The target was subunit S of a type I restriction endonuclease from the Terrabacteria group, possibly a single domain of it: MWDKKFNGVEKFKQNKTIKYHYYLSNELKELSSEKGTIKVLTTNKTELYAIEERVKNNISEGEIVCIPWGGNPIIQYYNGKFITGDNRIATSLDTETLNNKFLYHSLLNKIDLIASFYRGSGIKHPHMYKILELEIPIPSIKVQNYVVKILDQFETLVKDIKQGLPKEIELRQKQYEYYRDRLLSFKT

The starting design was a 93-residue minibinder: MFRIERKVSSSDDYDVFEILFNIFGIMFKILFKIFDEYGEDALEKFFKKIKEKLQDDNLKVEFRKDGDKLSLVFYFNIDGSSAVLEFSYTRKK

Predicted structure:
């Protein structure tokens, strides 16, 4: 189901529900800032945005998973308004059968295999037909939604620990740096 | 030294629990490296937070301490499928 809908054609040849315009890398760079309501999806995980008034047209909206058309195989999930360029986009049209976050995690679980499909001597490009042949589990939507819930809760917990740990980490980091510096002075 | 153990007692849906196992495994591997610098007390507090946050009708979380080994055990029972996932940390002296 999903693998047959994970269309490996170029963006302009795709006949899926989410329409998107191909932006050149320099266009994305010129439109990017730390502010704005439009996500700029590059081939890397970045916190870049565009101001809607500056983009004006060719803004896409939807719940998507994307992978880069070249470079490192970085998988991204996004739901909202976005612009992008060198990314291949997948989305589940039937979220009662396939949850898009579950799709994201399923692909991420196969990241080493997906990475092996990126070939070339310079900037690597994916063998998309091999990525489209990937098999993912499609359990009941109830199981999918529960798995996503647990992973989201775990992510929140990690973020909360980092926020609650900055003081604890800071104190332990100072202790670590103190002993490291004394040990290094003994080596010289 | 970190040791991640998997036990799966499941019906036909163990591939889904494999996703959970692998993602949790990656996250625990990173977290164990972070806490290896800060000691077992910090990791123990984190394990207790995981249990408190994640435990629900479909998931029981058990924290175990056996000598130098700290373990977090997840007992899943979802929609007729079940699995047991165990993640353990042992600090080498």
């Amino acid at each position: 189901m999903w693998d047959k809908k994970f269309n490996g054609v170029e963006k302009f040849k795709q006949n899926k529900t989410i329409k998107y315009h191909y932006y050149l890398s320099n266009e994305l760079k010129e439109l990017s800032s730390e502010k704005g309501t439009i996500k700029v999806l590059t081939t890397n995980k970045t916190e870049l945005y565009a101001i809607e008034e500056r983009v004006k047209n060719n803004i896409s909206e939807g719940e998507i998973v994307c992978i880069p058309w070249g470079g490192n195989p970085i998988i991204q999930y996004y739901n909202g308004k976005f612009i992008t360029g060198d990314n291949r986009i997948a989305t589940s049209l039937d979220t009662e059968t396939l949850n898009n976050k579950f799709l994201y995690h399923s692909l991420l679980n196969k990241i080493d295999l997906i990475a092996s499909f990126y070939r070339g001597s310079g900037i690597k490009h994916p063998h998309m037909y091999k990525i489209l042949e990937l098999e993912i589990p499609i359990p009941s939507i109830k199981v999918q939604n529960y798995v996503v819930k647990i992973l989201d809760q775990f992510e929140t917990l990690v973020k909360d620990i980092k926020q609650g740990l900055p003081k604890e980490i800071e104190l332990r980091q100072k202790q670590y740096e103190y002993y490291r510096d004394r040990l290094l002075s003994f080596k010289t | 030294m970190f040791r991640i153990e998997r036990k799966v007692s499941s019906s036909d849906d163990y591939d889904v629990f494999e996703i959970l196992f692998n993602i949790f495994g990656i996250m625990f591997k990173i977290l164990f490296k972070i806490f290896d610098e800060y000691g077992e007390d910090a990791l123990e507090k984190f394990f207790k937070k995981i249990k408190e946050k994640l435990q629900d009708d479909n998931l029981k979380v058990e924290f175990r301490k056996d000598g130098d080994k700290l373990s977090l055990v997840f007992y899943f029972n979802i929609d007729g499928s079940s699995a047991v996932l165990e993640f353990s940390y042992t600090r080498k002296k």

The site was largely helical. A hydrophobic stripe ran along the target from V143 through Y146, V147, I150, L151, F154, L157, V158 and I161 to L165 and I169. Beside it lay F102, H105, S106, L108, N109 and the loop residues P137 and P139. The binder met this surface with two helices, nearby loops and a strand. All structures and binding outcomes here were computed by a predictive model, and none was measured experimentally.

Each design was made from the baseline, the best sequence up to that point, and compared with it. Mutations always refer to the binder.

## Design 1: positions 46, 56 and 79

F46W, D56W and D79M together scored far below the starting design. Binder D56 had hydrogen-bonded to target Y146 and formed a salt bridge with K149, whereas tryptophan lay against I150 and Q153. W46 kept target I161 but lost L157, and M79 traded a hydrogen bond to S140 for contact with V143. The pose shifted, pulling binder F28 and L54 off target F154. Lost polar anchors and added bulk may both have contributed.

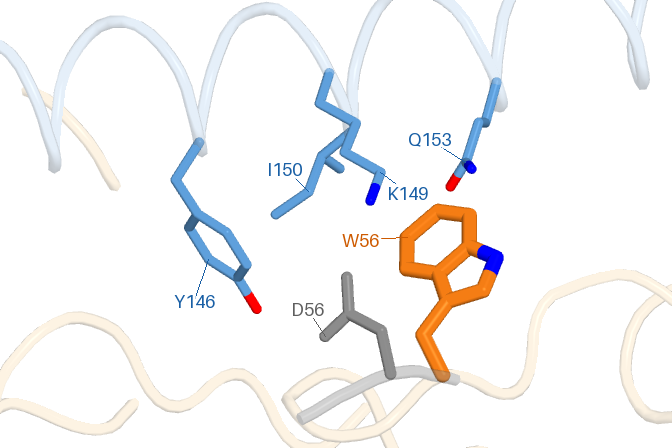
D56W near target Y146, K149, I150 and Q153, with the old side chain in gray, the new one in orange and target residues in blue. Each close-up shows one of several predicted models, with close polar atoms joined by dashes; the discussion ignores those that don't recur across predictions.

## Design 2: positions 50, 59 and 78

With I50S, L59R and I78E, the design ranked far lower. Binder I50 had rested on target F154 and L157, I78 had covered V143 and Y146, and L59 had grazed Y146 and I150. The variant could not be placed reliably, so its contacts were unknown. Putting polar or charged groups against a hydrophobic surface was a plausible cause.

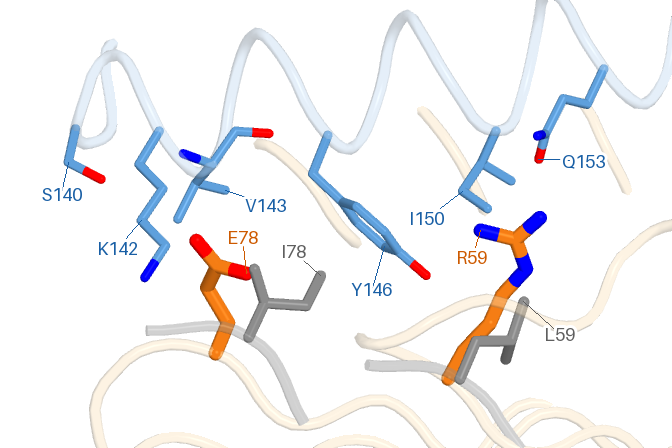
I78E and L59R, overlaid on the earlier pose, near target V143, Y146 and I150.

## Design 3: positions 16, 76 and 79

The combination of V16T, F76W and D79F was predicted to be tolerated, with no gain. T16 kept target V143 but lost P139. W76 stayed against Y146 and added a hydrogen bond to it, while F79 gave up the bond to S140 and lay against K142 and V143. These small exchanges may have canceled out, and the baseline stood.

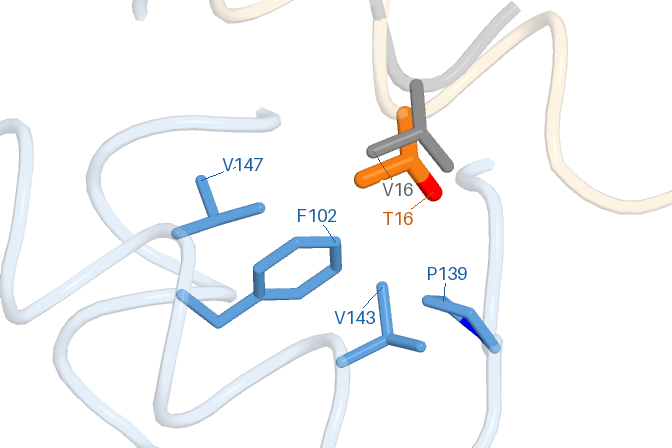
V16T near target P139 and V143, with the old binder overlaid on the new pose.

## Design 4: position 59

L59F alone came out far behind in the prediction. On the binder's second strand, phenylalanine made fuller contact with target I150 than leucine had. However, binder D56 and F76 both lost target Y146, with D56 bonding to Q153 instead. The rigid ring probably disturbed its neighbors, a cost that a new salt bridge between binder D79 and target K142 did not offset.

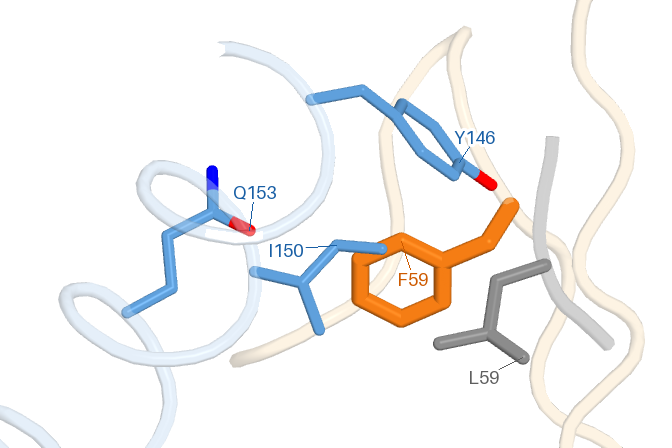
L59F among target Y146, I150 and Q153.

## Design 5: positions 54, 59 and 76

L54A, L59V and F76K were predicted to be severely damaging as a set, and no dependable binding arrangement emerged. In the baseline, loop residue L54 had covered target Q153 and F154, and F76 had rested on Y146. Shrinking both leucines and replacing a ring with a charge may have removed too much hydrophobic surface, though the individual effects could not be separated.

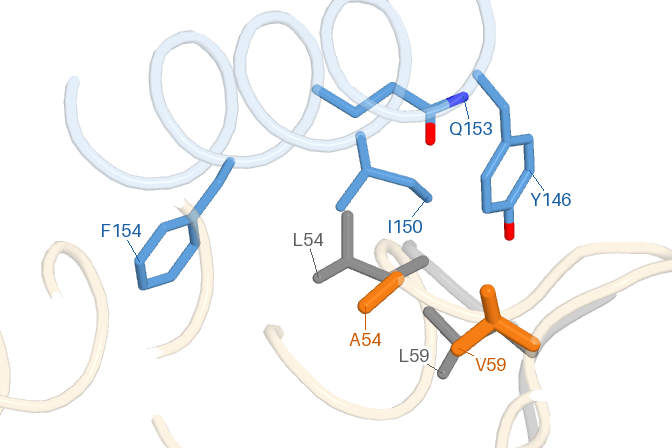
L54A and L59V, overlaid on the earlier pose, near target Y146, I150, Q153 and F154.

## Design 6: position 54

The single mutation L54P scored far below the baseline. The model could not settle on a pose, so the explanation was an inference. Proline lacks leucine's reach toward target Q153 and F154, and it also restricts the backbone, which could have reshaped the loop that carried binder D56 and N58 to target Y146.

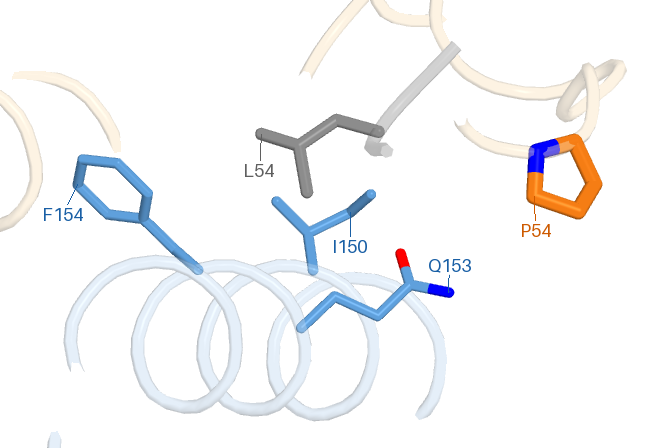
L54P, overlaid on the earlier pose, beside target I150, Q153 and F154.

## Design 7: positions 20, 38 and 54

A design carrying L20W, Y38F and L54F ranked lower. W20 kept target V147 and reached Y146 and I150, but left L151. F38 still lay against I169 and R172, without tyrosine's backbone hydrogen bond to R172. F54 added I150 to leucine's contacts. The missing bond, or crowding by large rings around I150, could have outweighed the added surface.

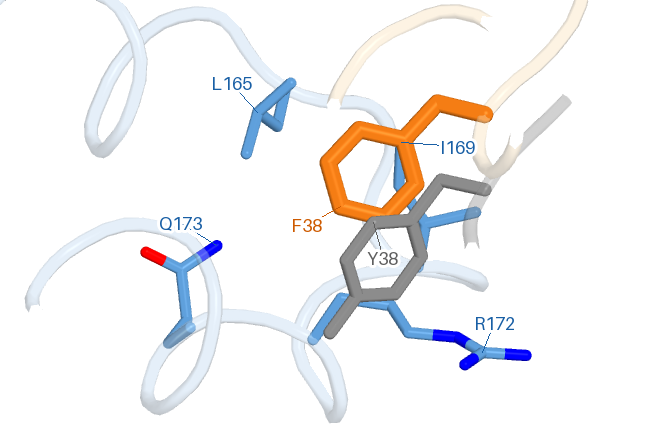
Y38F near target L165, I169 and R172.

## Design 8: positions 27 and 50

M27F with I50M scored level with the baseline and was not adopted. F27 extended from target F154 to V158 and L183, while neighboring binder F28 lost F154. M50 touched F154 and L157 just as isoleucine had, suggesting that another flexible hydrophobic chain could do the same job.

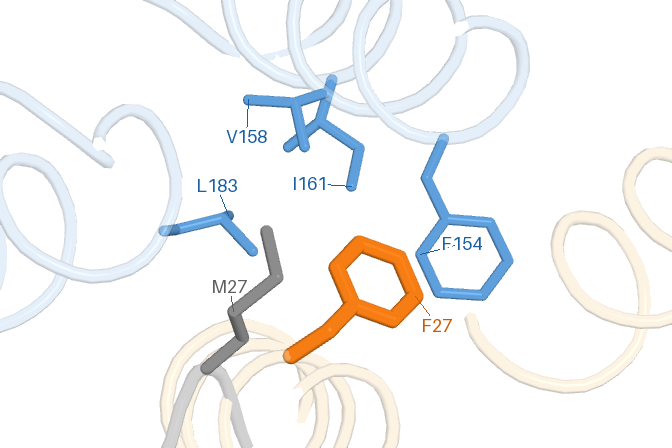
M27F with target F154, V158 and L183.

## Design 9: positions 20 and 30

L20I and I30E came out ahead in the prediction and formed the new baseline. I20 kept target V147 and exchanged L151 for I150. Position 30 had lacked a steady partner, and glutamate now brought a negative charge to the fringe of target K162. The pose shifted so that binder I19, I23 and I34 gained target H105, L108 and K162, respectively, while some contacts with I150, L157 and Y146 were lost. Either mutation could have encouraged this reseating of the first helix.

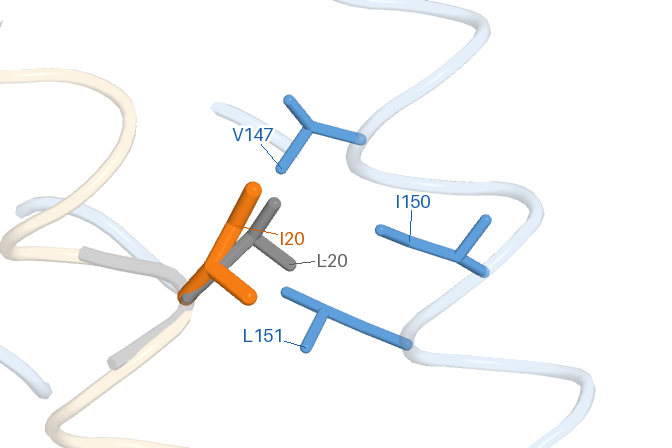
L20I beside target V147, I150 and L151.

## Design 10: position 59

L59M made no appreciable difference to the ranking, so leucine stayed. Leucine had only brushed target Y146, whereas methionine settled against I150. Phenylalanine had also reached I150, on the earlier baseline, but had displaced its neighbors. The slimmer, more flexible methionine presumably fitted without that disruption.

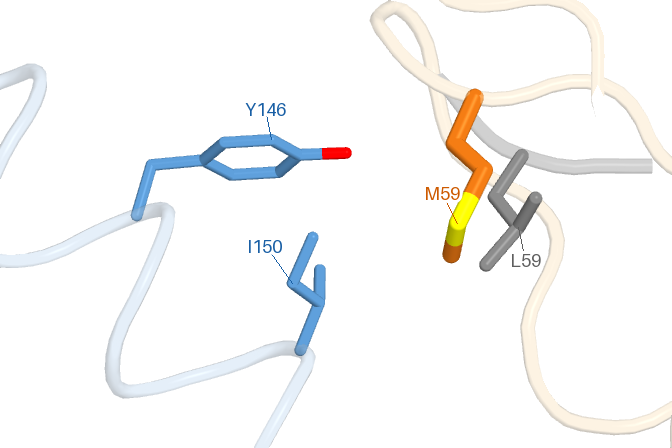
L59M near target Y146 and I150.

## Design 11: position 24

F24L was predicted to be advantageous and was carried forward. Leucine touched the same target residues as phenylalanine, L151 and F154. Nearby, binder I23 gained target H105 and I20 lost I150. These modest changes did not fully explain the gain, but a smaller hydrophobic side chain may have let the first helix sit more comfortably.

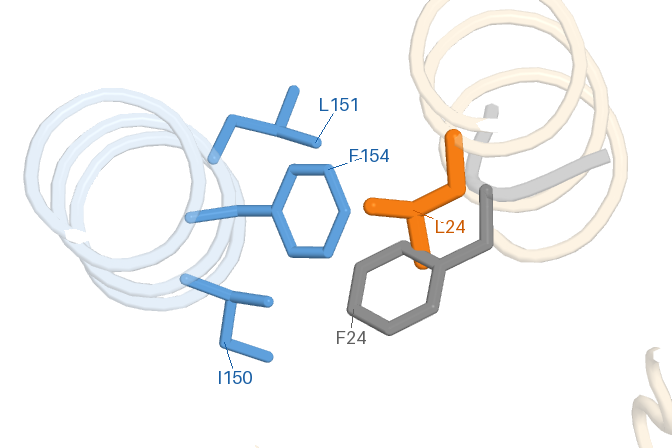
F24L against target I150, L151 and F154.

## Design 12: positions 18 and 78

The pair E18D and I78T scored below the baseline. D18 formed a hydrogen bond with target N109, which glutamate had only skimmed. T78, however, lost isoleucine's hold on V143 and Y146, and binder D79 also left V143, although F76 regained Y146. Uncovering this hydrophobic patch seemed the likelier cause, in keeping with the poor result of the design containing I78E.

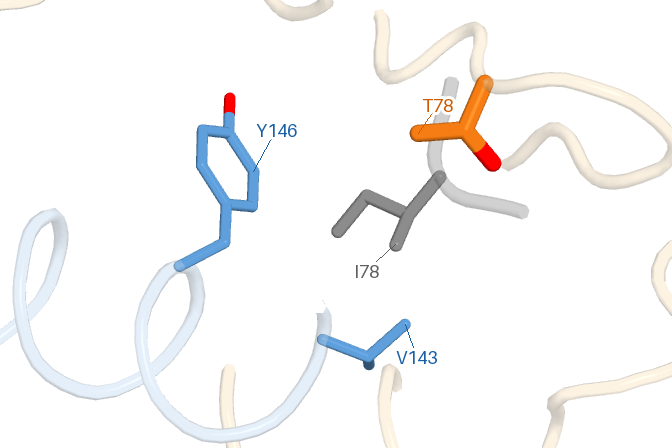
I78T beside target V143 and Y146.

## Design 13: positions 28, 31 and 34

Together, F28E, L31F and I34V ranked lower. E28 no longer reached target F154, while F31 kept F154 but lost V158. The shorter V34 left K162 and only grazed L165. Binder I23 and M27 also lost target H105 and E155, respectively. The first helix appeared to fit less well along its length, though no single mutation could be blamed.

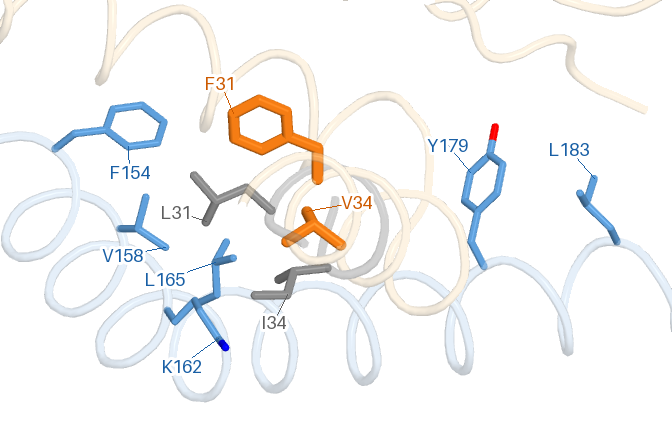
L31F and I34V near target F154, V158, K162 and L165.

## Design 14: positions 15, 23 and 33

D15G, I23A and K33P scored above the baseline, and all were kept. G15 retained only slight contact with target P137. A23 stayed against H105 and L151 but released L108 and N109, and position 33 had no steady partner before or after. Binder N22 moved its hydrogen bond from target N109 to the backbone of L108, M27 gained L151, and L31 shifted from F154 toward K162. Alanine may have allowed a closer approach, but the gain belonged to the set, including a proline that would normally disturb a helix.

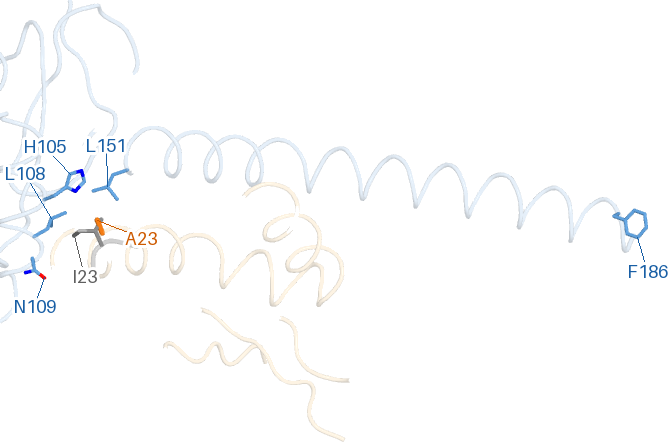
I23A among target H105, L108, N109 and L151.

## Design 15: positions 23 and 31

The prediction put A23P with L31H far behind. P23 kept only target L151, and H31 kept V158 and K162 but lost I161. The pose shifted, breaking binder N22's bond to target L108 and drawing L24 and M27 away from L151. Proline could have distorted the helix where it met the target, and polar histidine may have been a poor match for V158 and I161.

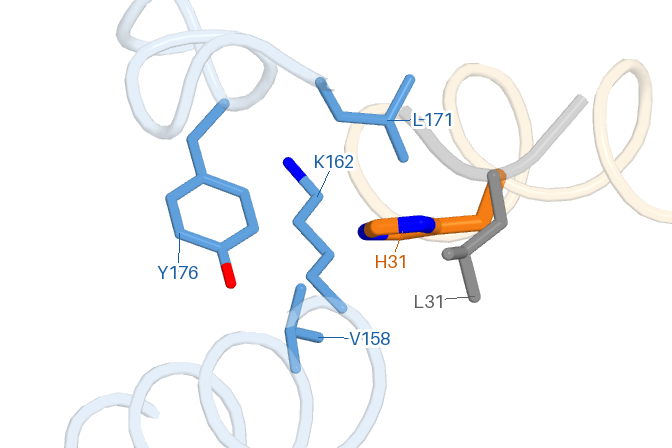
L31H near target V158 and K162, with the old binder overlaid on the new pose.

## Design 16: positions 42 and 45

A42L and K45E were tolerated in the prediction, leaving the baseline unchanged. On the binder's second helix, L42 touched target L165 as alanine had. E45 lost lysine's salt bridge with target E168, while binder F46 and F87 gained L157 and F154, respectively. Either the bridge mattered little or the added packing made up for it.

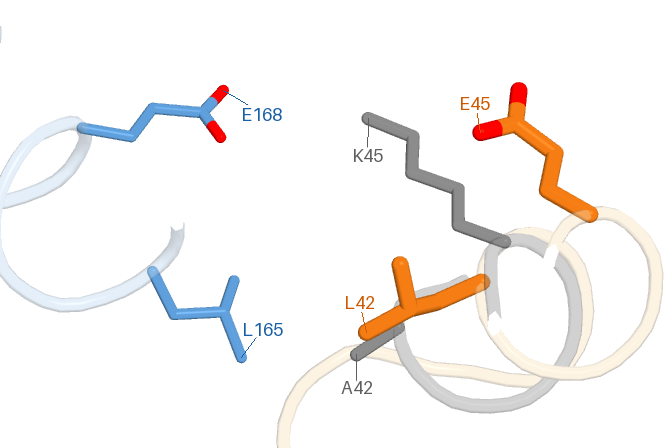
A42L and K45E with target L165 and E168.

## Design 17: position 45

K45D by itself ranked about the same and was not retained. Aspartate also gave up the salt bridge with target E168, this time with no second mutation to compensate. The bridge therefore seemed to add little to predicted binding, as is common for charge pairs exposed to water.

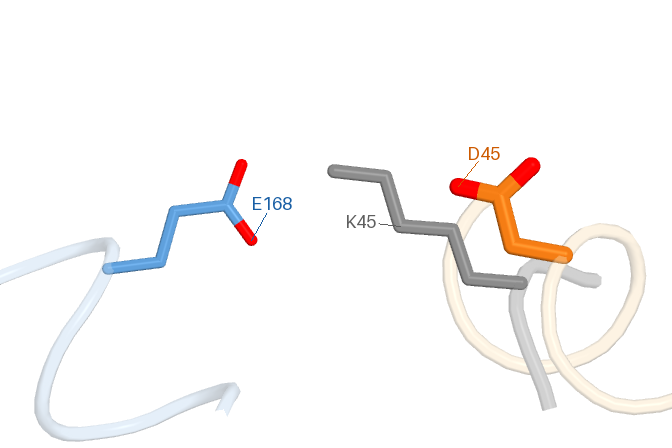
K45D near target E168.

## Design 18: positions 34 and 46

With I34K and F46M, the design came out neither ahead nor behind. K34 stayed against target K162 and added a hydrogen bond to its backbone. M46 kept I161 but lost F154 and V158, while binder F28 regained F154 and I50 moved from L157 to I161. Neighbors may have filled in for the missing ring, and the baseline stood.

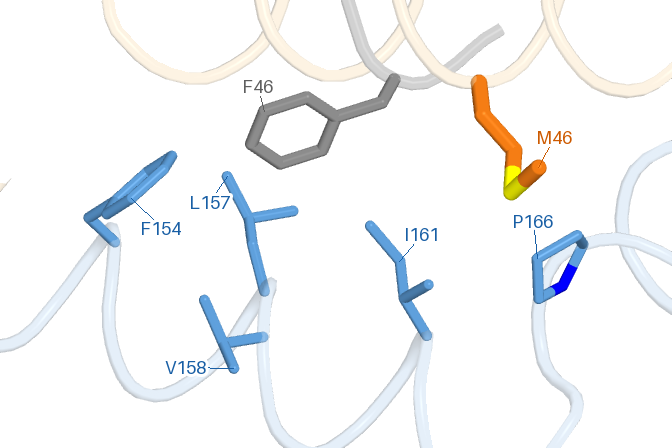
F46M near target F154, V158 and I161.

## What the predictions favored

The best sequence was design 14, which carried D15G, L20I, I23A, F24L, I30E and K33P. It ranked far above the start and had a confidently predicted interface: MFRIERKVSSSDDYGVFEIIFNALGIMFKELFPIFDEYGEDALEKFFKKIKEKLQDDNLKVEFRKDGDKLSLVFYFNIDGSSAVLEFSYTRKK

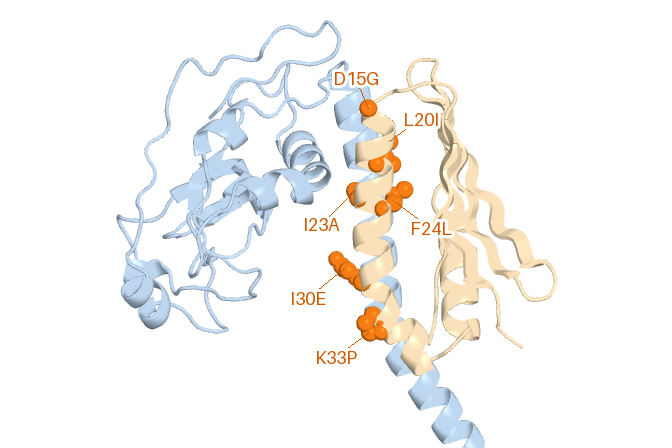
The whole final complex, with the target in pale blue, the binder in pale orange and side chains that differ from the start as orange spheres.

The predictions favored hydrophobic side chains of moderate size along the binder's first helix. V16 and I19 covered the region around target P137, P139 and F102, while I20, a small A23, L24 and M27 fitted the surface from V147 to F154. L31 met V158 and I161. The clearest single lesson was to prefer leucine over phenylalanine at position 24.

Elsewhere, they favored hydrophobic residues at binder positions 46 and 50 near target F154 to I161, leucine at 54 against F154, leucine or methionine at 59 beside I150, and isoleucine at 78 over V143 and Y146. The final polar links included binder N22 to the backbone of target L108, D56 to Y146, and E30 in a salt bridge with K162. None was tested alone, whereas the bridge from K45 to E168 appeared dispensable.

The clearest things to avoid were proline at 54 and phenylalanine at 59. Combined mutations also cautioned against proline at 23, tryptophan at 20 or 56, phenylalanine or histidine at 31, and polar residues at 50 or 78. Overall, predicted binding favored side chains that fitted this hydrophobic stripe without displacing their neighbors.